Designing a minibinder against the Co2+/Mg2+ efflux protein ApaG

The surface this minibinder covers on ApaG, a Co2+/Mg2+ efflux protein from Bdellovibrionota, is a set of strands with exposed hydrophobic side chains, bordered by loops rich in glycine and polar residues. The binder lays two helices and a C-terminal tail across it. All structures and outcomes here are computed predictions, and none has been checked by experiment.

Target sequence: MLVDTPYIATTKGIQVKVAPVYDEERSLPDQNLFIFMYAVEFINNSQLQVQLISRHWIIRNGRNEESIVTGAGVVGEQPILEPDMTYHYSSQCPLDTPSGSMRGHFEFQYQNGQKFKVEIPPFFLRLQDTLGNLSGLYNPIN

Starting binder: MLSEKQKIKLKNFLSALSFPIDFLKKLLKRLERGEISFESYVKNVIFLAKQLAKYLESDDGDHSFV

Modelled complex:
């Protein structure tokens, strides 16, 4: 598991880890296009089965302009997480500034139909978080 | 007939359109104020359109937006 990311939050036993990376190869800085990738990992440390239902992102650029994204699932999936199960995915965020931040929540559902929000740890989108540093963020403890 | 996986993918695609559209609307205001060039704006449009196309063509979520 990735243990070195500072971006961790837990809500009702559901742990969310985020690892952002600046994509130097796809970005066009001279055209004000900055591409950030981010990996998200869920760990169900509760004793109950849960299902990821939706995502709610608040995205802020370097000029403090905010955008909101709400959608079903993540990357076309609504995974069901048994106790102790993990799930991870990656996605990308274009910004028109070289820095920004993301925050928000996921909506999960218990088997009985009750829904609850799971916090996304607020994280920065920064140029210094490069692919060369990704191995340190994703490497499990030896 | 759409599979359950295909239904979720298309719903995610439609919901993910809101951020690229909002991004381009804000970027258009910068163009109108003379802060960026028309060429720069068009390059951003082309990039976002290509990423959206790649998402639809992929069997996984590696090319998805937010």
């Amino acid at each position: 598991m990735l243990v070195d990311t500072p971006y961790i939050a837990t809500t009702k036993g559901i742990q969310v880890k985020v690892a952002p990376v600046y994509d130097e190869e796809r970005s066009l800085p001279d055209q004000n296009l900055f591409i950030f990738m981010y990996a998200v990992e869920f760990i169900n440390n509760s004793q109950l089965q849960v299902q990821l239902i939706s995502r709610h992102w608040i995205i802020r650029n370097g000029r403090n302009e905010e955008s909101i994204v709400t959608g079903a699932g993540v990357v076309g999936e609504q995974p069901i997480l048994e106790p102790d199960m993990t799930y991870h995915y990656s996605s990308q965020c274009p910004l028109d500034t070289p820095s920004g931040s993301m925050r928000g929540h996921f909506e999960f559902q218990y088997q009985n139909g009750q829904k609850f929000k799971v916090e996304i740890p607020p994280f920065f989108l920064r140029l210094q978080d490069t692919l060369g540093n990704l191995s340190g963020l994703y490497n499990p403890i030896n | 007939m759409l599979s359950e996986k295909q239904k979720i993918k298309l719903k995610n695609f439609l919901s993910a359109l809101s951020f690229p559209i909002d991004f381009l609307k804000k970027l258009l205001k910068r163009l109108e104020r003379g802060e960026i060039s028309f060429e720069s704006y068009v390059k951003n449009v082309i990039f976002l359109a290509k990423q959206l196309a790649k998402y639809l063509e992929s069997d996984d979520g590696d090319h998805s937006f937010v």

Each step makes substitutions in the template, meaning the best binder so far.

Step 1. Lys5→Arg, early in the first helix, scores about level with the template. The lysine forms a salt bridge with target Glu77, whereas the arginine finds no lasting partner. Contacts shift elsewhere too, with binder Asn12 leaving target Arg55 for Val75 and Gly76, so gains and losses may cancel. The template keeps its lysine.

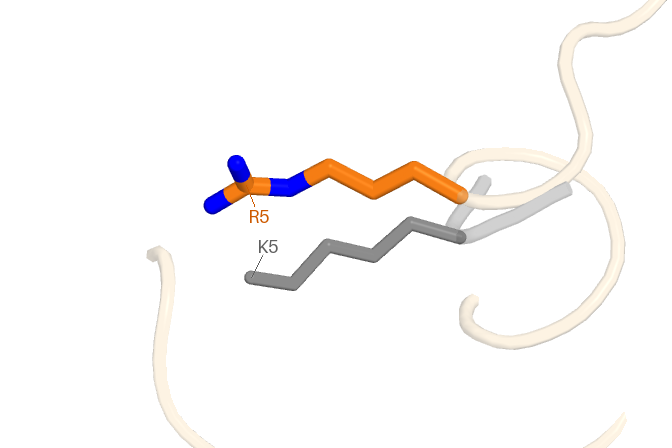
Lys5→Arg, with the old binder laid onto the new pose, the old side chain gray and the new one orange; target residues, blue in close-ups, are too distant to appear here. The close-ups each come from a single predicted structure, whose polar contacts are dashed; the text follows the consensus of the predictions, so the two can differ.

Step 2. Ile8→Val in the first helix, Lys43→Glu in the second and Ser64→Ala in the tail together score below the template. In the template, Ile8 rests against target Gly76 and Glu77, Lys43 against target Gln31, and the Ser64 backbone hydrogen-bonds to target Ser91 and Gln92. The variant cannot be placed reliably, so its contacts cannot tell us which change hurts.

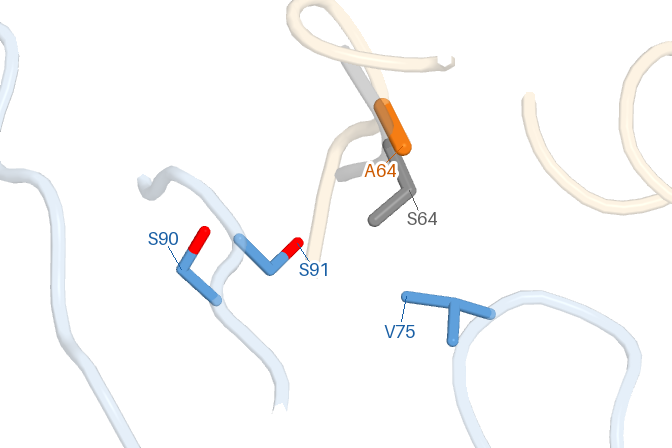
Ser64→Ala beside target Val75, Ser90 and Ser91.

Step 3. Pairing Ile8→Val with Asp22→Tyr, both in the first helix, gives a design that scores far below the template. Binder Asp22 hydrogen-bonds to target Ser67, and a bulky ring may fit poorly in its place. That is only a guess, since the two changes come together and the resulting pose is uncertain.

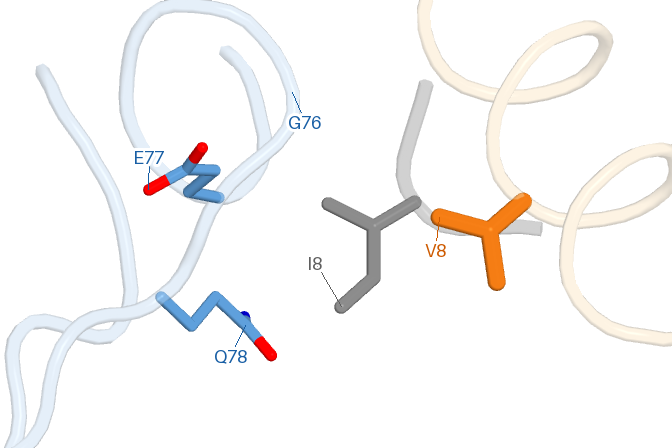
Ile8→Val with target Gly76, Glu77 and Gln78.

Step 4. Ile8→Val, Ser15→Asp and Arg30→Lys, all in the first helix, score above the template. Val8 keeps the isoleucine's contacts. Asp15 turns a hydrogen bond with target Arg55 into a salt bridge, while Lys30 keeps the salt bridge to target Asp96 and adds one to Glu65, though it remains near the target's positive Arg63. Better charge pairing is a plausible reason, but no substitution is isolated. All three carry forward.

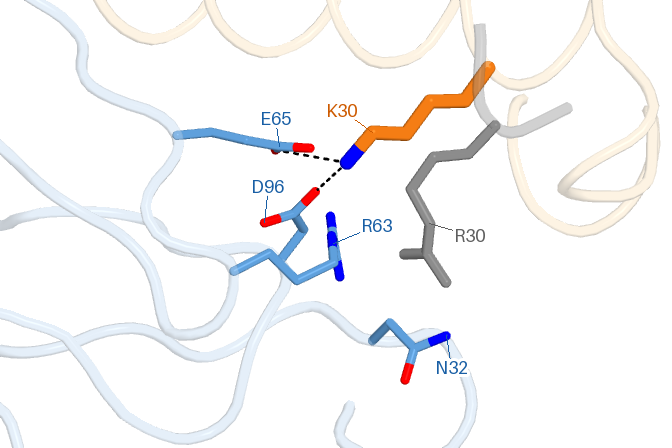
Arg30→Lys among target Asn32, Arg63, Glu65 and Asp96.

Step 5. With Val8→Arg and Phe23→Gln in the first helix and Leu48→Asp in the second, the design scores far below the template. Binder Phe23 had covered target Leu33, Pro94, Leu95 and Asp96, Leu48 had also touched Leu33, and Val8 had met the target's Gly76 loop. No dependable pose remains, probably because polar and charged groups replace nonpolar packing.

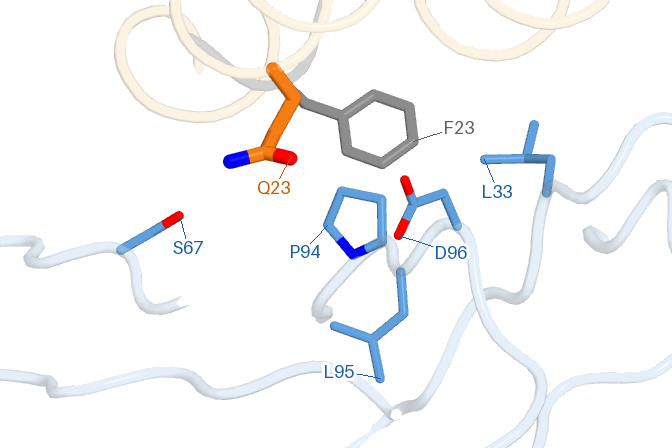
Phe23→Gln laid onto the earlier pose, with target Leu33, Ser67, Pro94, Leu95 and Asp96.

Step 6. Ile36→Leu, between the helices, plus His63→Gly and Phe65→Ile in the tail, scores above the template. Leu36 reaches target Asn32, where isoleucine had no stable contact. Gly63 gives up the histidine's contacts with target Arg26 but keeps the backbone hydrogen bond to Gln92, and Ile65 meets target Gln92 and Pro94 as the ring did. Elsewhere, binder Lys5 pairs with target Glu77, while binder Asp15 loses its salt bridge. The credit belongs to the set, which enters the template.

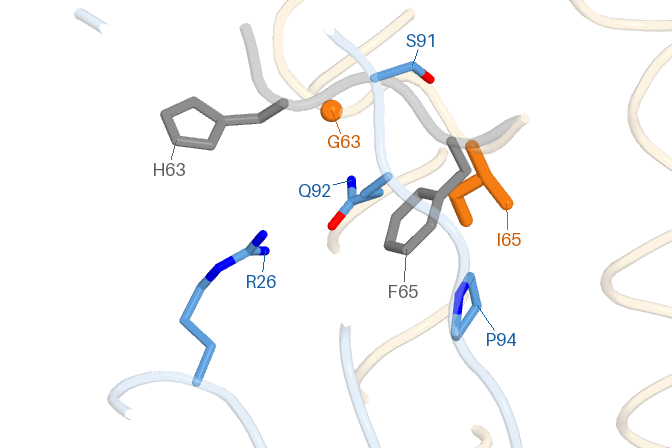
Phe65→Ile and His63→Gly with target Arg26, Ser91, Gln92 and Pro94.

Step 7. Asn44→Val, alone in the second helix, scores above the template. The asparagine hydrogen-bonds to the backbone of target Gln31, whereas valine nestles against Gln31 and Leu33. Binder Phe23 also regains its contact with that leucine. Extending the hydrophobic cluster seems worth more here than the polar bond, and Val44 is kept.

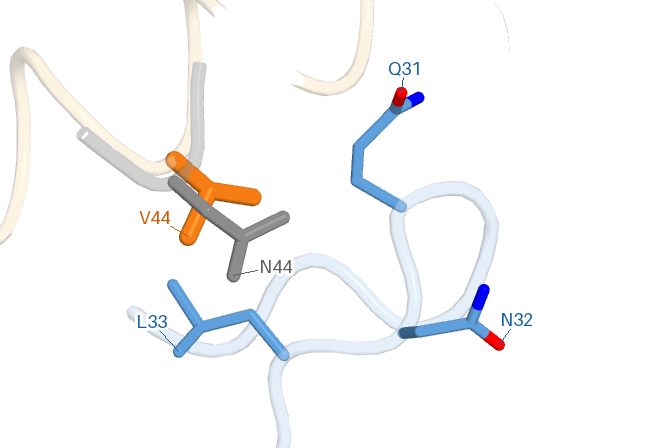
Asn44→Val next to target Gln31, Asn32 and Leu33.

Step 8. Phe23→Thr, in the first helix, scores far below the template. The phenyl ring spans target Leu33 and the stretch from Pro94 to Asp96, and with threonine the binder has no well-defined placement. Because this is a single substitution, it is direct evidence that the position matters, most likely because a small polar side chain cannot cover that patch.

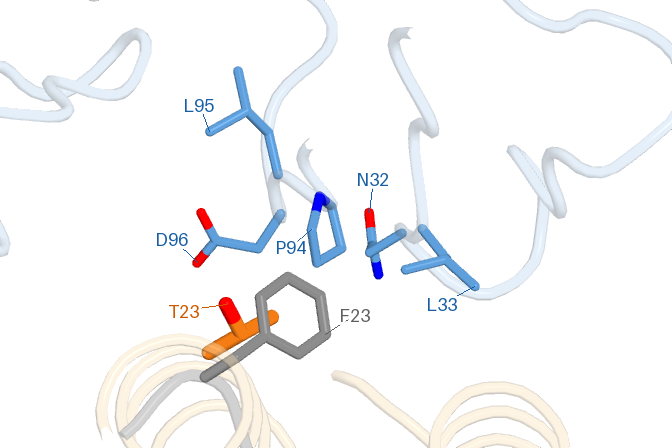
Phe23→Thr with target Asn32, Leu33, Pro94, Leu95 and Asp96.

Step 9. Combining Ala16→Phe and Phe23→Gly in the first helix also scores far below the template. Binder Ala16 only grazes target Arg55 and Val69, and a ring there does not make up for the one removed at position 23. With no trustworthy pose, lost packing, crowding and a helix loosened by glycine all remain possible causes.

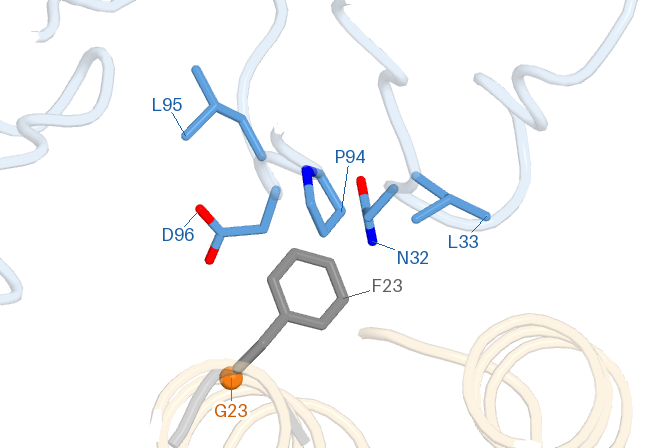
Phe23→Gly laid onto the earlier pose, near target Leu33, Pro94, Leu95 and Asp96.

Step 10. The tail substitutions Gly63→Asn and Ser64→Ala score far below the template. Most backbone bonding to the target strand survives, but Ala64 loses the serine's hydrogen bond to target Ser91 and a backbone bond to Gln92, while picking up target Val75. The hydroxyl may matter, or the tail may need glycine's flexibility. These modest contact changes do not fully explain so large a drop.

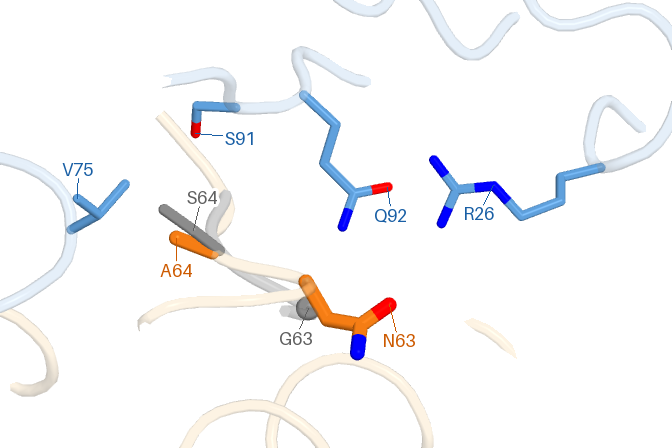
Ser64→Ala and Gly63→Asn with target Arg26, Val75, Ser91 and Gln92.

Step 11. Phe19→Tyr in the first helix and Gly61→Ser in the tail score roughly even with the template. Tyr19 keeps the ring's contacts with target Ile59, Ser67, Val69 and Pro94, loses Cys93, and hydrogen-bonds to the Pro94 backbone. Ser61 makes firmer contact with target Val75 and bonds to the backbone of Ser90, but binder Gly63 loses its bond to target Gln92. The exchanges may offset each other, and neither substitution is adopted here.

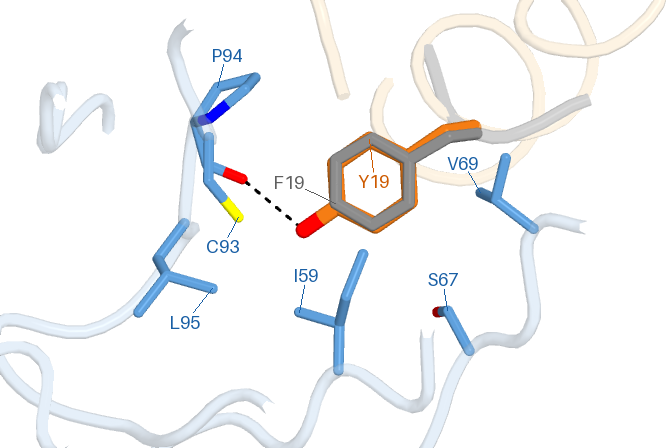
Phe19→Tyr among target Ile59, Ser67, Val69, Cys93, Pro94 and Leu95.

Step 12. A design carrying Phe23→Lys, Lys43→Glu and Gly61→Asn scores far below the template. Its position on the target is unresolved. Binder Lys43 and Gly61 have little or no target contact beforehand, so the leading suspect is the charge replacing Phe23 over target Leu33 and Pro94, consistent with step 8.

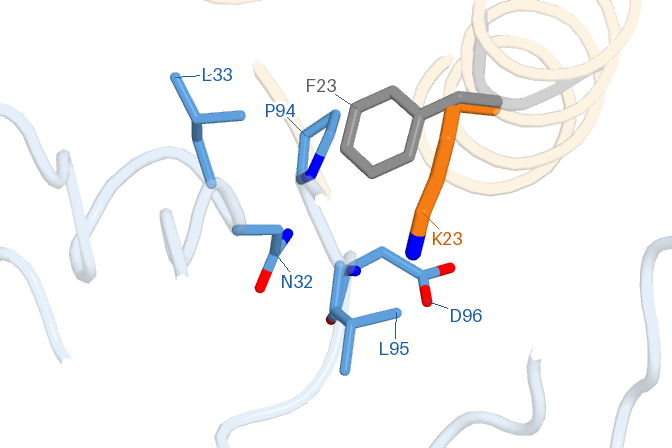
Phe23→Lys laid onto the earlier pose, facing target Leu33, Pro94, Leu95 and Asp96.

Step 13. Lys9→Arg and Lys30→Val, toward opposite ends of the first helix, score below the template. Arg9 sits more fully against target Gly76, and Val30 removes a positive charge near target Arg63 while only brushing Asn32. Both changes look harmless, so the contacts do not account for the result.

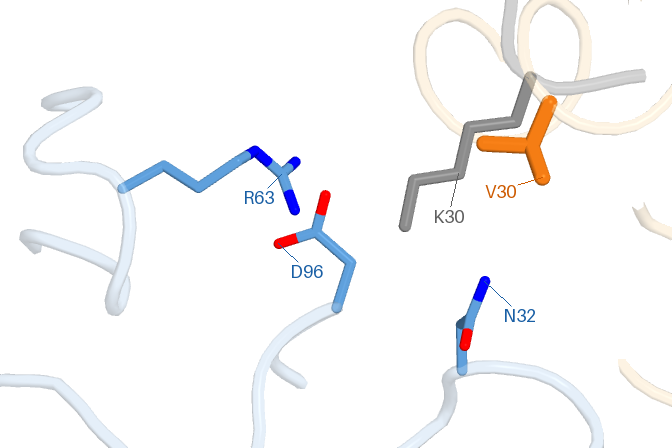
Lys30→Val near target Asn32, Arg63 and Asp96.

Step 14. Asn12→Thr with Phe19→Tyr, both in the first helix, scores above the template. Thr12 retains the asparagine's contacts with target Ala72 and Gly76, adds packing against Val75, and bonds through its backbone to target Arg55. Tyr19 again hydrogen-bonds to the backbone of target Pro94. Step 11 hints that threonine makes the difference, but neither change is tested alone. Both join the template.

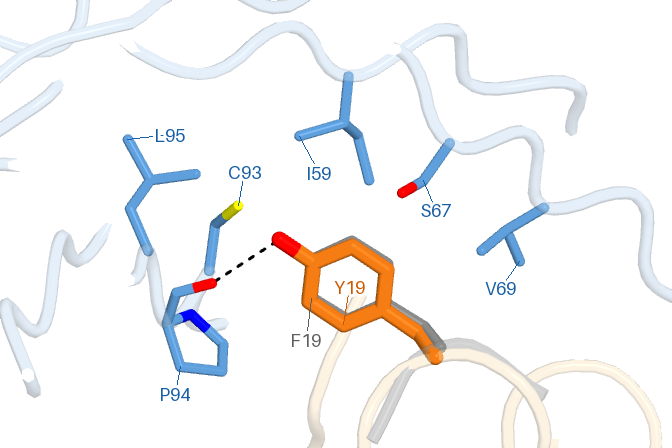
Phe19→Tyr with target Ile59, Ser67, Val69, Cys93, Pro94 and Leu95.

Step 15. Ser40→Val, in the second helix, scores below the template. Valine still touches target Gln31 but cannot hydrogen-bond to it as serine does, and binder Val44 loses its own contact with that glutamine. A branched, nonpolar side chain may sit awkwardly against this polar loop.

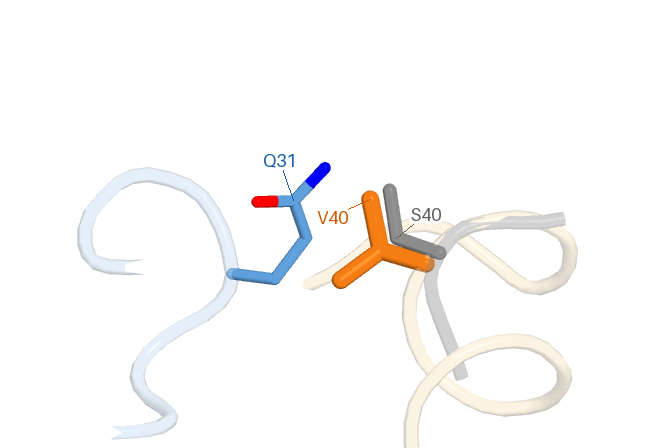
Ser40→Val beside target Gln31.

Step 16. Val8→Ala in the first helix, with Lys43→Leu and Phe47→Val in the second, scores below the template. Ala8 keeps target Gly76 but no longer reaches Glu77 or Gln78. Val47 holds target Leu33 and gains Leu28, yet loses Arg26 and Ile35, while binder position 43 stays marginal. Reduced coverage by the two smaller side chains is a likely cause, though their effects cannot be separated.

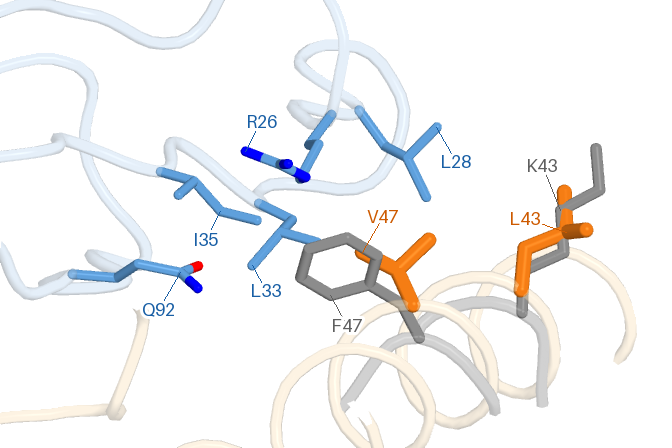
Phe47→Val and Lys43→Leu with target Arg26, Leu28, Leu33, Ile35 and Gln92.

Step 17. Ser40→Gln scores on a par with the template, which stays unchanged. Glutamine lies against target Gln31 without the serine's hydrogen bond. Losing that bond is therefore unlikely to explain step 15 by itself, and valine's shape or lack of polarity is the better guess.

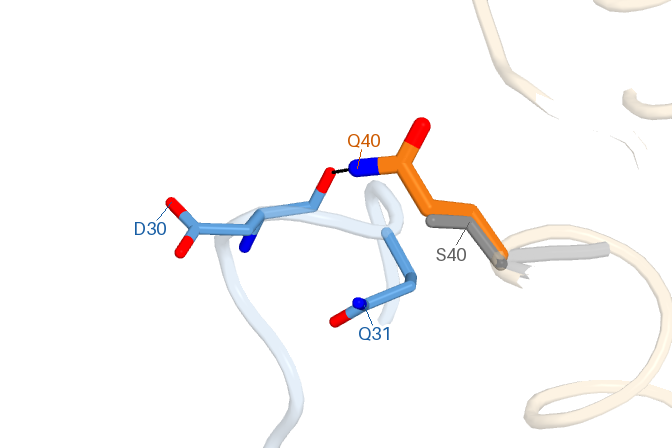
Ser40→Gln beside target Asp30 and Gln31.

The best design is the template from step 14, which scores far above the start and has a confidently predicted interface. It carries Ile8→Val, Asn12→Thr, Ser15→Asp, Phe19→Tyr, Arg30→Lys, Ile36→Leu, Asn44→Val, His63→Gly and Phe65→Ile.

Final binder: MLSEKQKVKLKTFLDALSYPIDFLKKLLKKLERGELSFESYVKVVIFLAKQLAKYLESDDGDGSIV

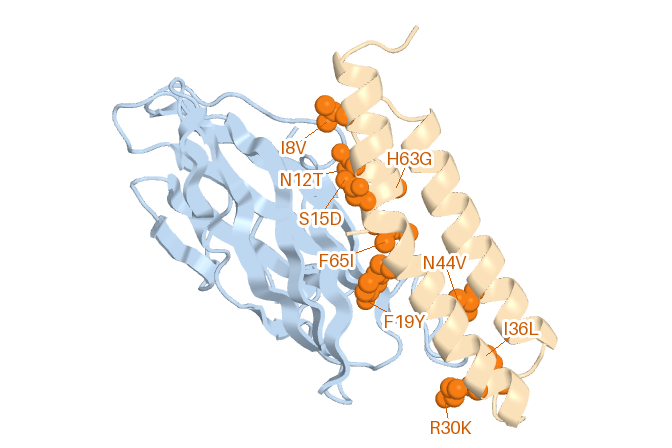
The final complex, with the target pale blue, the binder pale orange and side chains that differ from the start as orange spheres.

The predictions favor a binder that covers target Leu33 and Pro94 with hydrophobic side chains. Binder Phe23 and Val44 have the clearest support, with Phe47 and Leu48 completing the cluster and an aromatic ring at position 19 lying over target Ile59 and Val69. In the tail, the favored designs run the backbone of Gly63, Ser64, Ile65 and Val66 along target Ser91 and Gln92, with the last valine tucked against target Ile59, Val69 and Cys93.

Around the rim, the best model places binder Val8 and Thr12 against the target's Gly76 loop, Lys5 and Lys26 opposite acidic target residues, and Gln51 between target Arg26 and Gln92. Binder position 40 appears to prefer a polar side chain, with serine and glutamine faring alike. The predictions argue most strongly against making position 23 small, polar or charged, and against changing Gly63 and Ser64 together. With less certainty, they also discourage a charge at position 48 and trimming the side chains at 8 and 47 until they lose their reach.